# Refining a minibinder against a histone deacetylase

The target is a protein from Actinomycetota annotated as a histone deacetylase. Its binding site combines a largely nonpolar helical patch, loops rich in glycine and proline, and strands bearing charged side chains.

Target sequence: MSHELVWYVAYGSNLAADRMLAYLVGGGGDRPWGHHRGAADPTPPRDDRRVVVPHPVFFGGHSRRWGGGCCFCPAEPPPDGALPVVGRAWLMTRGQLSDVVAQENGAETSAVALPDPLPGPGEAVHVLDGWIDLLLGMDPADGHPSVTLGSTNPPPPGPPSPTYRAVLATGMAEMGLTPDEAETHLVDLDRR

Starting 64-residue minibinder: MRRRRISAEDFLRFLREEAKKGIVDSEVVKAYERWPRRFGLSSESLSFLRRRYSEYLGVTFELE

A model of the two together, with the target as the first chain:
């Protein structure tokens, strides 16, 4: 159960490998995102792949960590004609995912309980209180479930800081997107 | 806090030995080998990763 492998799908700053690693290994106080506690199991993700996030991700709110808006994923499907949302799936254990989720809302006293089974495509399960509160199911891949984090009531749109945009661009470059493709995607998220 | 560190080579050798015994999953060893090469890690980040993983396995490193 805790060793079951799962695709954790990122669409925000966790698109970038160094950023994602901080959620597992911890540290990072000298990086733009600051310090993270990490997971109990600090093993780096076993694999990664580019995916499409089937939700209307946008920049919203104001993050103290980032100094501007950051990505939020509503539970509804994208509107007709919407450009695809770039995501990156990271292969990790169910136990690692639970620790990653716990760090999103700064829970000190307990690990987040994840549903068993994990939600499938089109399903949403409430797992946290706060801005990020949902676990959203996506299409499985390579025999493993895929999930992302979402929001029942995301904050209003708000522009991202240059630092936040740069981290997303780094992740997209790592996935092989050209600078033009990355800029197109970032502009699209900012227009929503 | 001052901490001794073991070399990346020594730590990988240790992980491989534990995997031969069935104590560490071979996929964990592969992940630890692949990540620094694929994404690059500073020597400080690599030392931190080694320390964190040693704590996870219940192994105590000596200060060097």
């Amino acid at each position: 159960m805790s060793h079951e492998l799962v695709w954790y799908v990122a669409y925000g700053s966790n698109l970038a490998a160094d950023r994602m690693l901080a959620y597992l290994v911890g540290g990072g106080g000298d990086r733009p995102w600051g310090h993270h506690r990490g997971a109990a199991d600090p093993t780096p993700p076993r694999d990664d792949r580019r995916v499409v996030v089937p939700h209307p991700v946008f920049f919203g709110g104001h993050s103290r960590r980032w100094g501007g808006g950051c990505c939020f994923c509503p539970a509804e499907p994208p509107p007709d004609g919407a450009l695809p949302v770039v995501g990156r799936a990271w292969l990790m254990t169910r136990g690692q995912l639970s620790d990653v989720v716990a760090q999103e809302n700064g829970a000190e006293t307990s690990a987040v309980a994840l549903p068993d089974p994990l939600p499938g495509p089109g399903e949403a399960v409430h797992v946290l209180d706060g801005w990020i509160d949902l676990l959203l199911g996506m299409d499985p891949a390579d025999g493993h479930p895929s999930v992302t984090l979402g929001s029942t009531n995301p904050p209003p749109p708000g522009p991202p800081s240059p630092t936040y945009r740069a981290v997303l661009a780094t992740g997209m470059a790592e996935m092989g997107l050209t600078p033009d493709e990355a800029e197109t995607h970032l502009v699209d998220l900012d227009r929503r | 806090m001052r901490r001794r560190r073991i070399s990346a080579e020594d730590f990988l050798r240790f992980l491989r030995e534990e995997a031969k015994k069935g104590i560490v999953d071979s996929e964990v060893v592969k992940a630890y080998e692949r990540w620094p090469r694929r994404f690059g890690l500073s020597s400080e980040s690599l030392s931190f990763l080694r320390r964190r993983y040693s704590e996870y396995l219940g192994v105590t490193f000596e200060l060097e």

The binder meets this site mainly through its second and third helices. All structures and effects on binding described here are computed, not measured.

## 1. Phenylalanine 48 and tyrosine 56 to isoleucine

In the binder's third helix, Phe48 lies against target Val25, Gly26 and Gly27, and Tyr56 against Ala40, Asp41 and Pro42. Changing both to isoleucine is predicted to be helpful, making this candidate the best design so far.

Ile48 touches only Val25 and Ile56 only Pro42, while binder Glu44 gains a hydrogen bond to the target's Gly28 backbone. Compact side chains may let the helix settle better, though neither mutation can be credited alone.

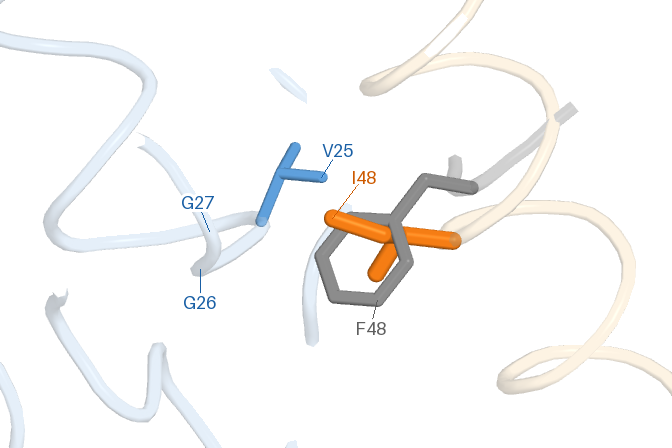
Phenylalanine 48 to isoleucine near target Val25, Gly26 and Gly27, with the old side chain gray, the new one orange and target residues blue. The close-ups each come from a single predicted structure, whose polar contacts are dashed; only those that persist from model to model count as bonds in the text.

## 2. Isoleucine 48 to arginine

Binder Ile48 rests on target Val25. Arginine here is predicted to be harmful.

It reaches Gly27 and hydrogen-bonds to the Gly26 backbone, but the Val25 contact and binder Glu44's bond to Gly28 disappear. The new polar contact apparently cannot repay those losses.

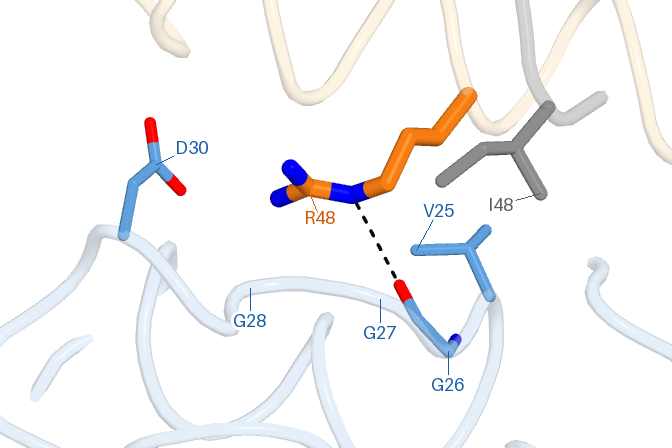
Isoleucine 48 to arginine, beside target Val25 to Gly28 and Asp30.

## 3. Arginine 52 to leucine

Binder Arg52, in the third helix, hydrogen-bonds to the backbone of target Ala39 and Ala40 and leans on Pro42. The mutation to leucine is predicted to be very harmful.

No reliable bound arrangement emerges. Leucine's side chain cannot donate hydrogen bonds, so an anchor to the loop is probably lost.

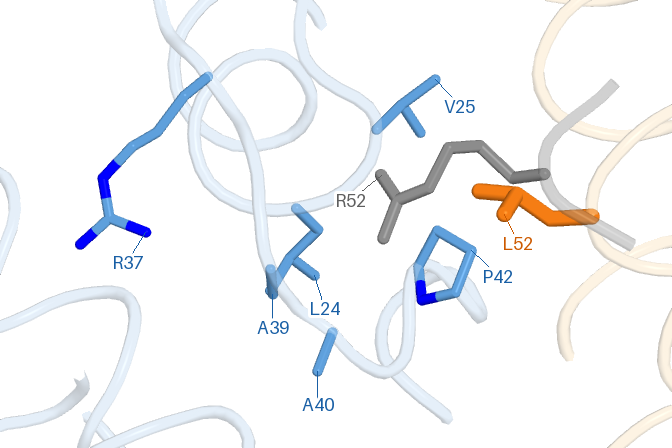
Arginine 52 to leucine, with target residues including Ala39, Ala40 and Pro42.

## 4. Tyrosine 53 to arginine

Next along the helix, Tyr53 covers target Pro42 and hydrogen-bonds to Thr43. A harmful effect is predicted for arginine.

It keeps a bond to Thr43 and adds a salt bridge with Asp41, but leaves Pro42. Aromatic rings stack well on proline, which may matter more than an exposed charge pair.

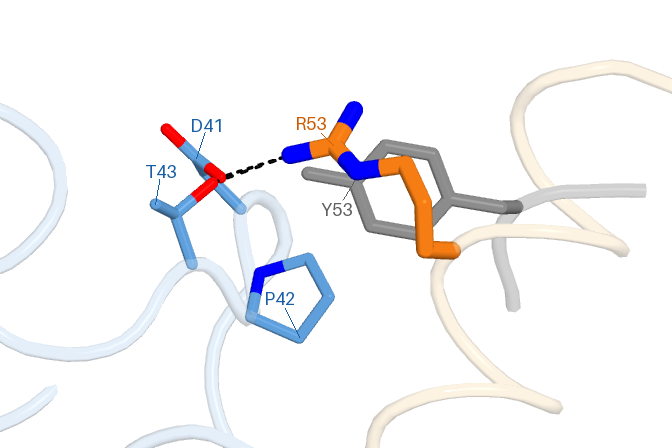
Tyrosine 53 to arginine, facing target Asp41, Pro42 and Thr43.

## 5. Arginine 38 to serine and serine 45 to histidine

Arg38, in the binder's second helix, forms a salt bridge with target Asp48, near the like-charged Arg88. Ser45, in the third, only grazes target Leu21 and Val25. Together, the mutations are predicted to be severely harmful.

His45 gains contact with Asp18, Leu21 and Val25, while Ser38 holds no lasting contact. The lost salt bridge is a plausible cause, but histidine may also contribute.

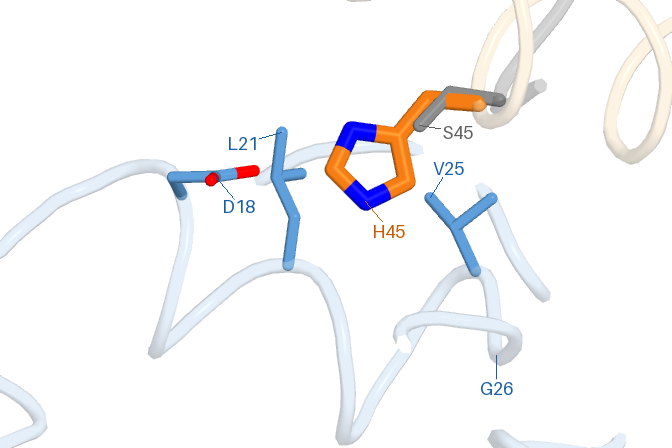
Serine 45 to histidine, near target Asp18, Leu21, Val25 and Gly26.

## 6. Tyrosine 32 to threonine and arginine 52 to lysine

Tyr32, in the second helix, sits against target Thr43 and Pro44, while Arg52 bonds to the Ala39 and Ala40 backbone. This pair is predicted to be harmless but offers no clear gain, and is not kept.

Thr32 only brushes the loop. Lys52 stays on Pro42 and bonds to the backbone of Val25, Arg37 and Ala39, suggesting that another long hydrogen-bond donor can do arginine's job.

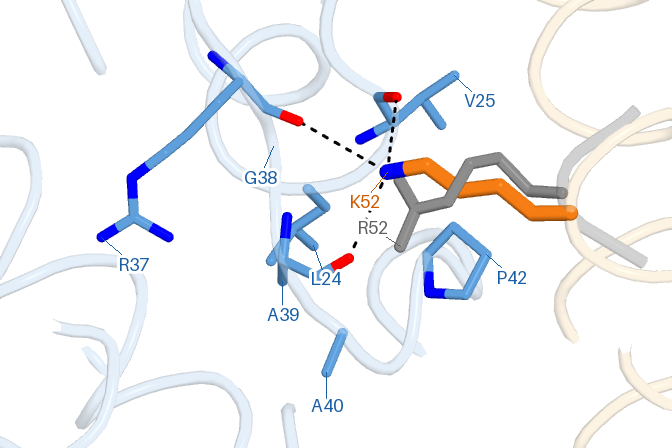
Arginine 52 to lysine, among target residues including Val25, Arg37, Ala39 and Pro42.

## 7. Isoleucine 48 to serine

This candidate shortens the binder side chain lying on target Val25. The prediction is that serine is harmful.

It scarcely reaches Val25 or Gly26, although binder Ser45 gains a hydrogen bond to target Asp18. As with arginine, the likely cost is lost nonpolar contact with the valine.

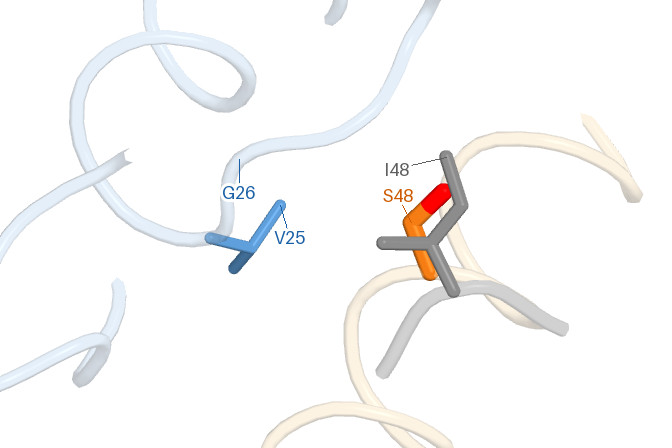
Isoleucine 48 to serine near target Val25 and Gly26, with the old binder superimposed on the new pose.

## 8. Tyrosine 53 to isoleucine

Here isoleucine replaces the binder ring that contacts target Pro42 and Thr43. This is predicted to be harmful.

Ile53 makes only glancing contact with Pro42 and has no bond to Thr43. Being hydrophobic seems insufficient without a ring's reach and flat face.

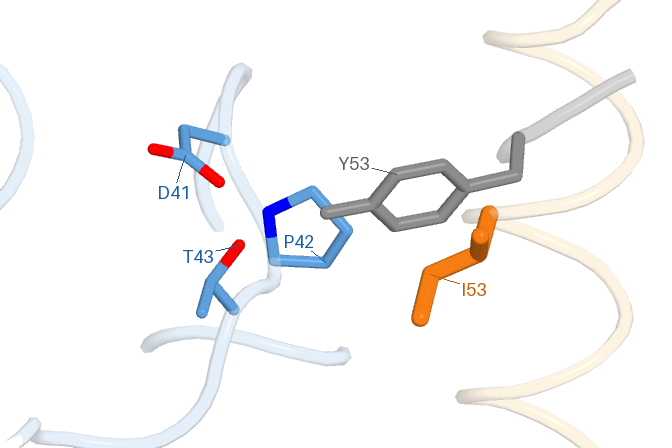
Tyrosine 53 to isoleucine, beside target Asp41, Pro42 and Thr43.

## 9. Tyrosine 53 to tryptophan

The same tyrosine, lying on target Pro42 and bonded to Thr43, now becomes tryptophan. The mutation is predicted to be helpful and joins the two isoleucines in the best design so far.

Trp53 keeps the Pro42 contact without the hydrogen bond. Across the variants at this position, a broad aromatic face on the proline appears to count for more than bonding to Thr43.

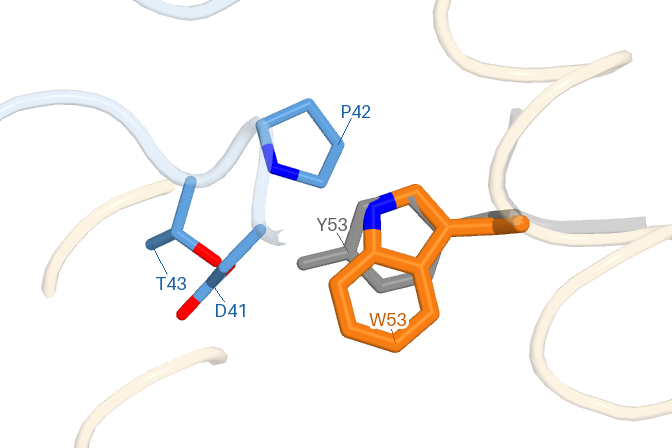
Tyrosine 53 to tryptophan, next to target Asp41, Pro42 and Thr43.

## 10. Leucine 49 to phenylalanine

Leu49, in the binder's third helix, fits between target Val25 and Pro42. Phenylalanine is predicted to be strongly harmful.

The ring touches Leu21, Val25 and Pro44 but not Pro42, and binder Arg52 trades its bond to Ala40 for the backbone of Leu24 and Val25. The extra bulk may push the helix out of its preferred position.

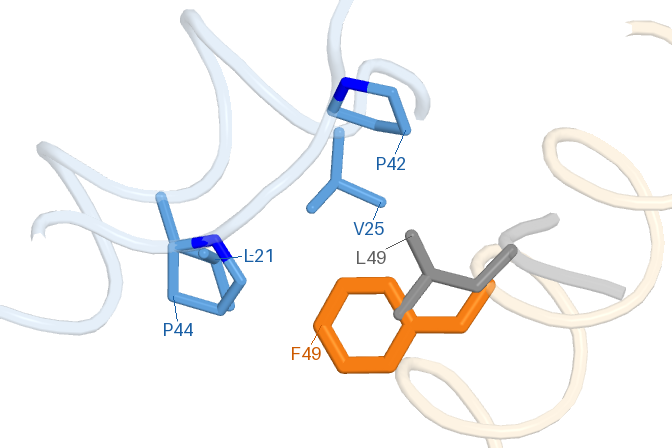
Leucine 49 to phenylalanine, amid target Leu21, Val25, Pro42 and Pro44.

## 11. Tyrosine 32 to arginine and phenylalanine 39 to tyrosine

In the second helix, Tyr32 contacts target Thr43 and Pro44, and Phe39 nestles against Ala17, Arg88 and Trp90. The combination is predicted to be very harmful.

The complex cannot be modelled with confidence, so there are no contacts to explain why. Burying a hydroxyl at 39 or placing a charge at 32 could each be costly.

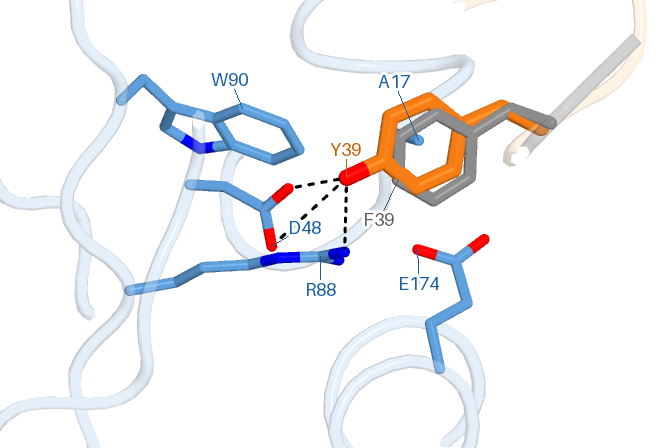
Phenylalanine 39 to tyrosine, with target Ala17, Asp48, Arg88, Trp90 and Glu174.

## 12. Valine 28 to isoleucine

Val28, in the binder's second helix, touches target Thr43. Isoleucine is predicted to be harmless, with essentially no change, so valine stays.

Ile28 makes the same contact, and its extra carbon seems to add nothing useful.

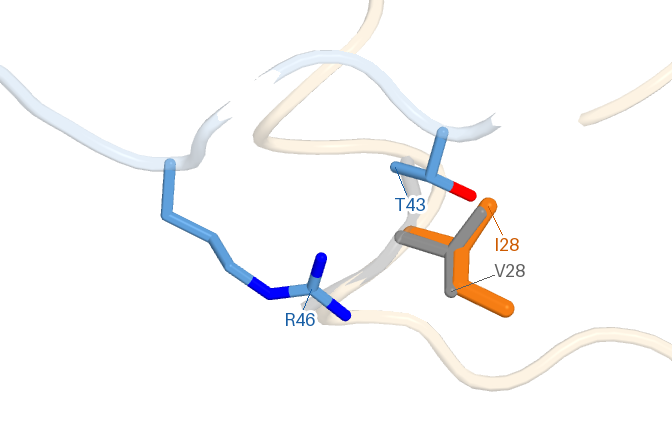
Valine 28 to isoleucine, near target Thr43 and Arg46.

## 13. Valine 28 to histidine

The valine against target Thr43 next gives way to histidine. Its predicted effect is severely harmful.

His28 retains Thr43 and adds a hydrogen bond to Asp41, so the contacts do not explain the drop. A polar ring may fit poorly where branched nonpolar side chains are accepted.

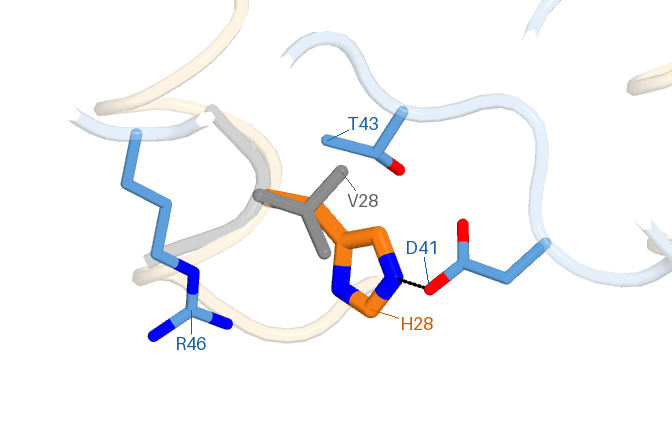
Valine 28 to histidine, with target Asp41, Thr43 and Arg46.

## 14. Arginine 38 to tryptophan and arginine 52 to lysine

Binder Arg38 pairs with target Asp48, and Arg52 grips the Ala39 and Ala40 backbone. Mutating both is predicted to be highly harmful.

Trp38 finds no stable partner, and binder Ile48 loses Val25. Lys52 still touches Pro42 and bonds to the Arg37 and Ala39 backbone. Since lysine was tolerated in candidate 6, suspicion falls on position 38, although it is never changed alone.

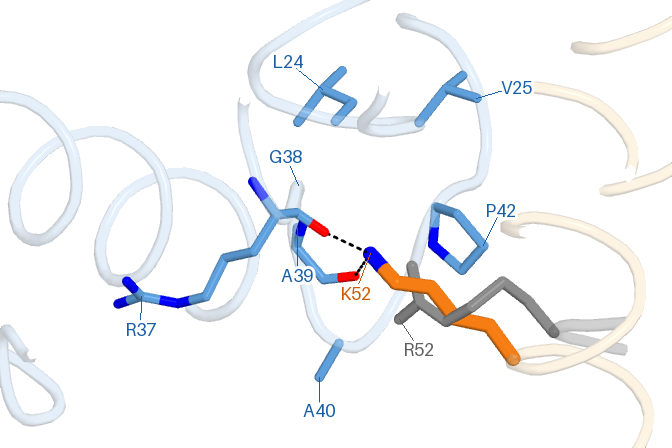
Arginine 52 to lysine, shown with target residues including Arg37, Ala39, Ala40 and Pro42.

## 15. Tyrosine 32 to histidine

Binder Tyr32, resting on target Thr43 and Pro44, now changes alone. Histidine is predicted to be helpful and is carried forward.

His32 touches the same residues. The smaller ring may sit more comfortably, but the contacts reveal no clear reason.

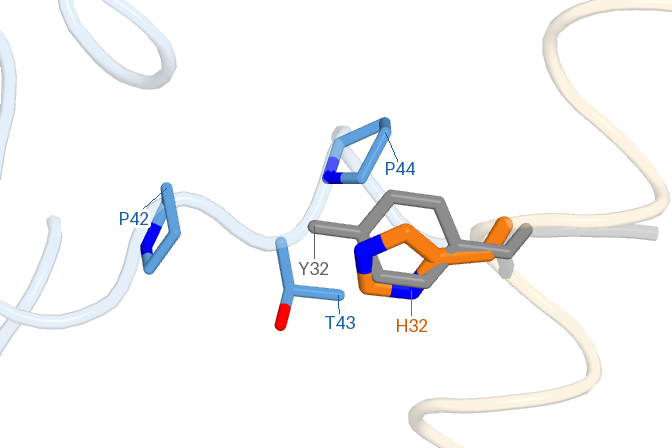
Tyrosine 32 to histidine, alongside target Pro42, Thr43 and Pro44.

## What this target wants from a binder

Candidate 15 is the best design overall, carrying His32, Ile48, Trp53 and Ile56. Its modelled interface is confident, and it is predicted to be a large improvement on the start.

Final sequence: MRRRRISAEDFLRFLREEAKKGIVDSEVVKAHERWPRRFGLSSESLSILRRRWSEILGVTFELE

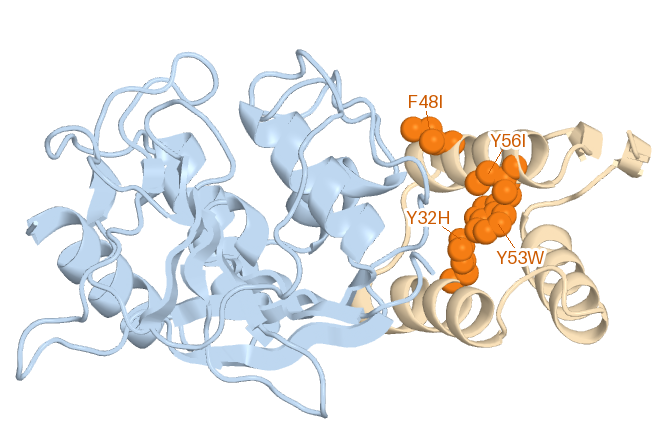
The final complex, with the target pale blue, the binder pale orange and side chains that differ from the start as orange spheres.

On the binder's third helix, the predictions favor compact nonpolar side chains around target Val25 and Pro42: isoleucine at 48 and 56, and leucine at 49. They also favor a broad aromatic ring at 53 on Pro42, and arginine, or possibly lysine, at 52 to bond with the loop backbone.

On the second helix, they favor valine or isoleucine at 28 and histidine at 32, against target Thr43 and Pro44. Arg38 seems worth keeping for its salt bridge with target Asp48. Binder Trp35 and Phe39 cover target Ala17 and Trp90, and Arg34 ends up paired with Asp47 and Asp48, though no candidate tests these residues individually.

The predictions argue against arginine or serine at 48, extra bulk at 49, leucine at 52, losing the ring at 53 and histidine at 28. At this site, a new hydrogen bond or salt bridge does not appear to make up for lost nonpolar packing.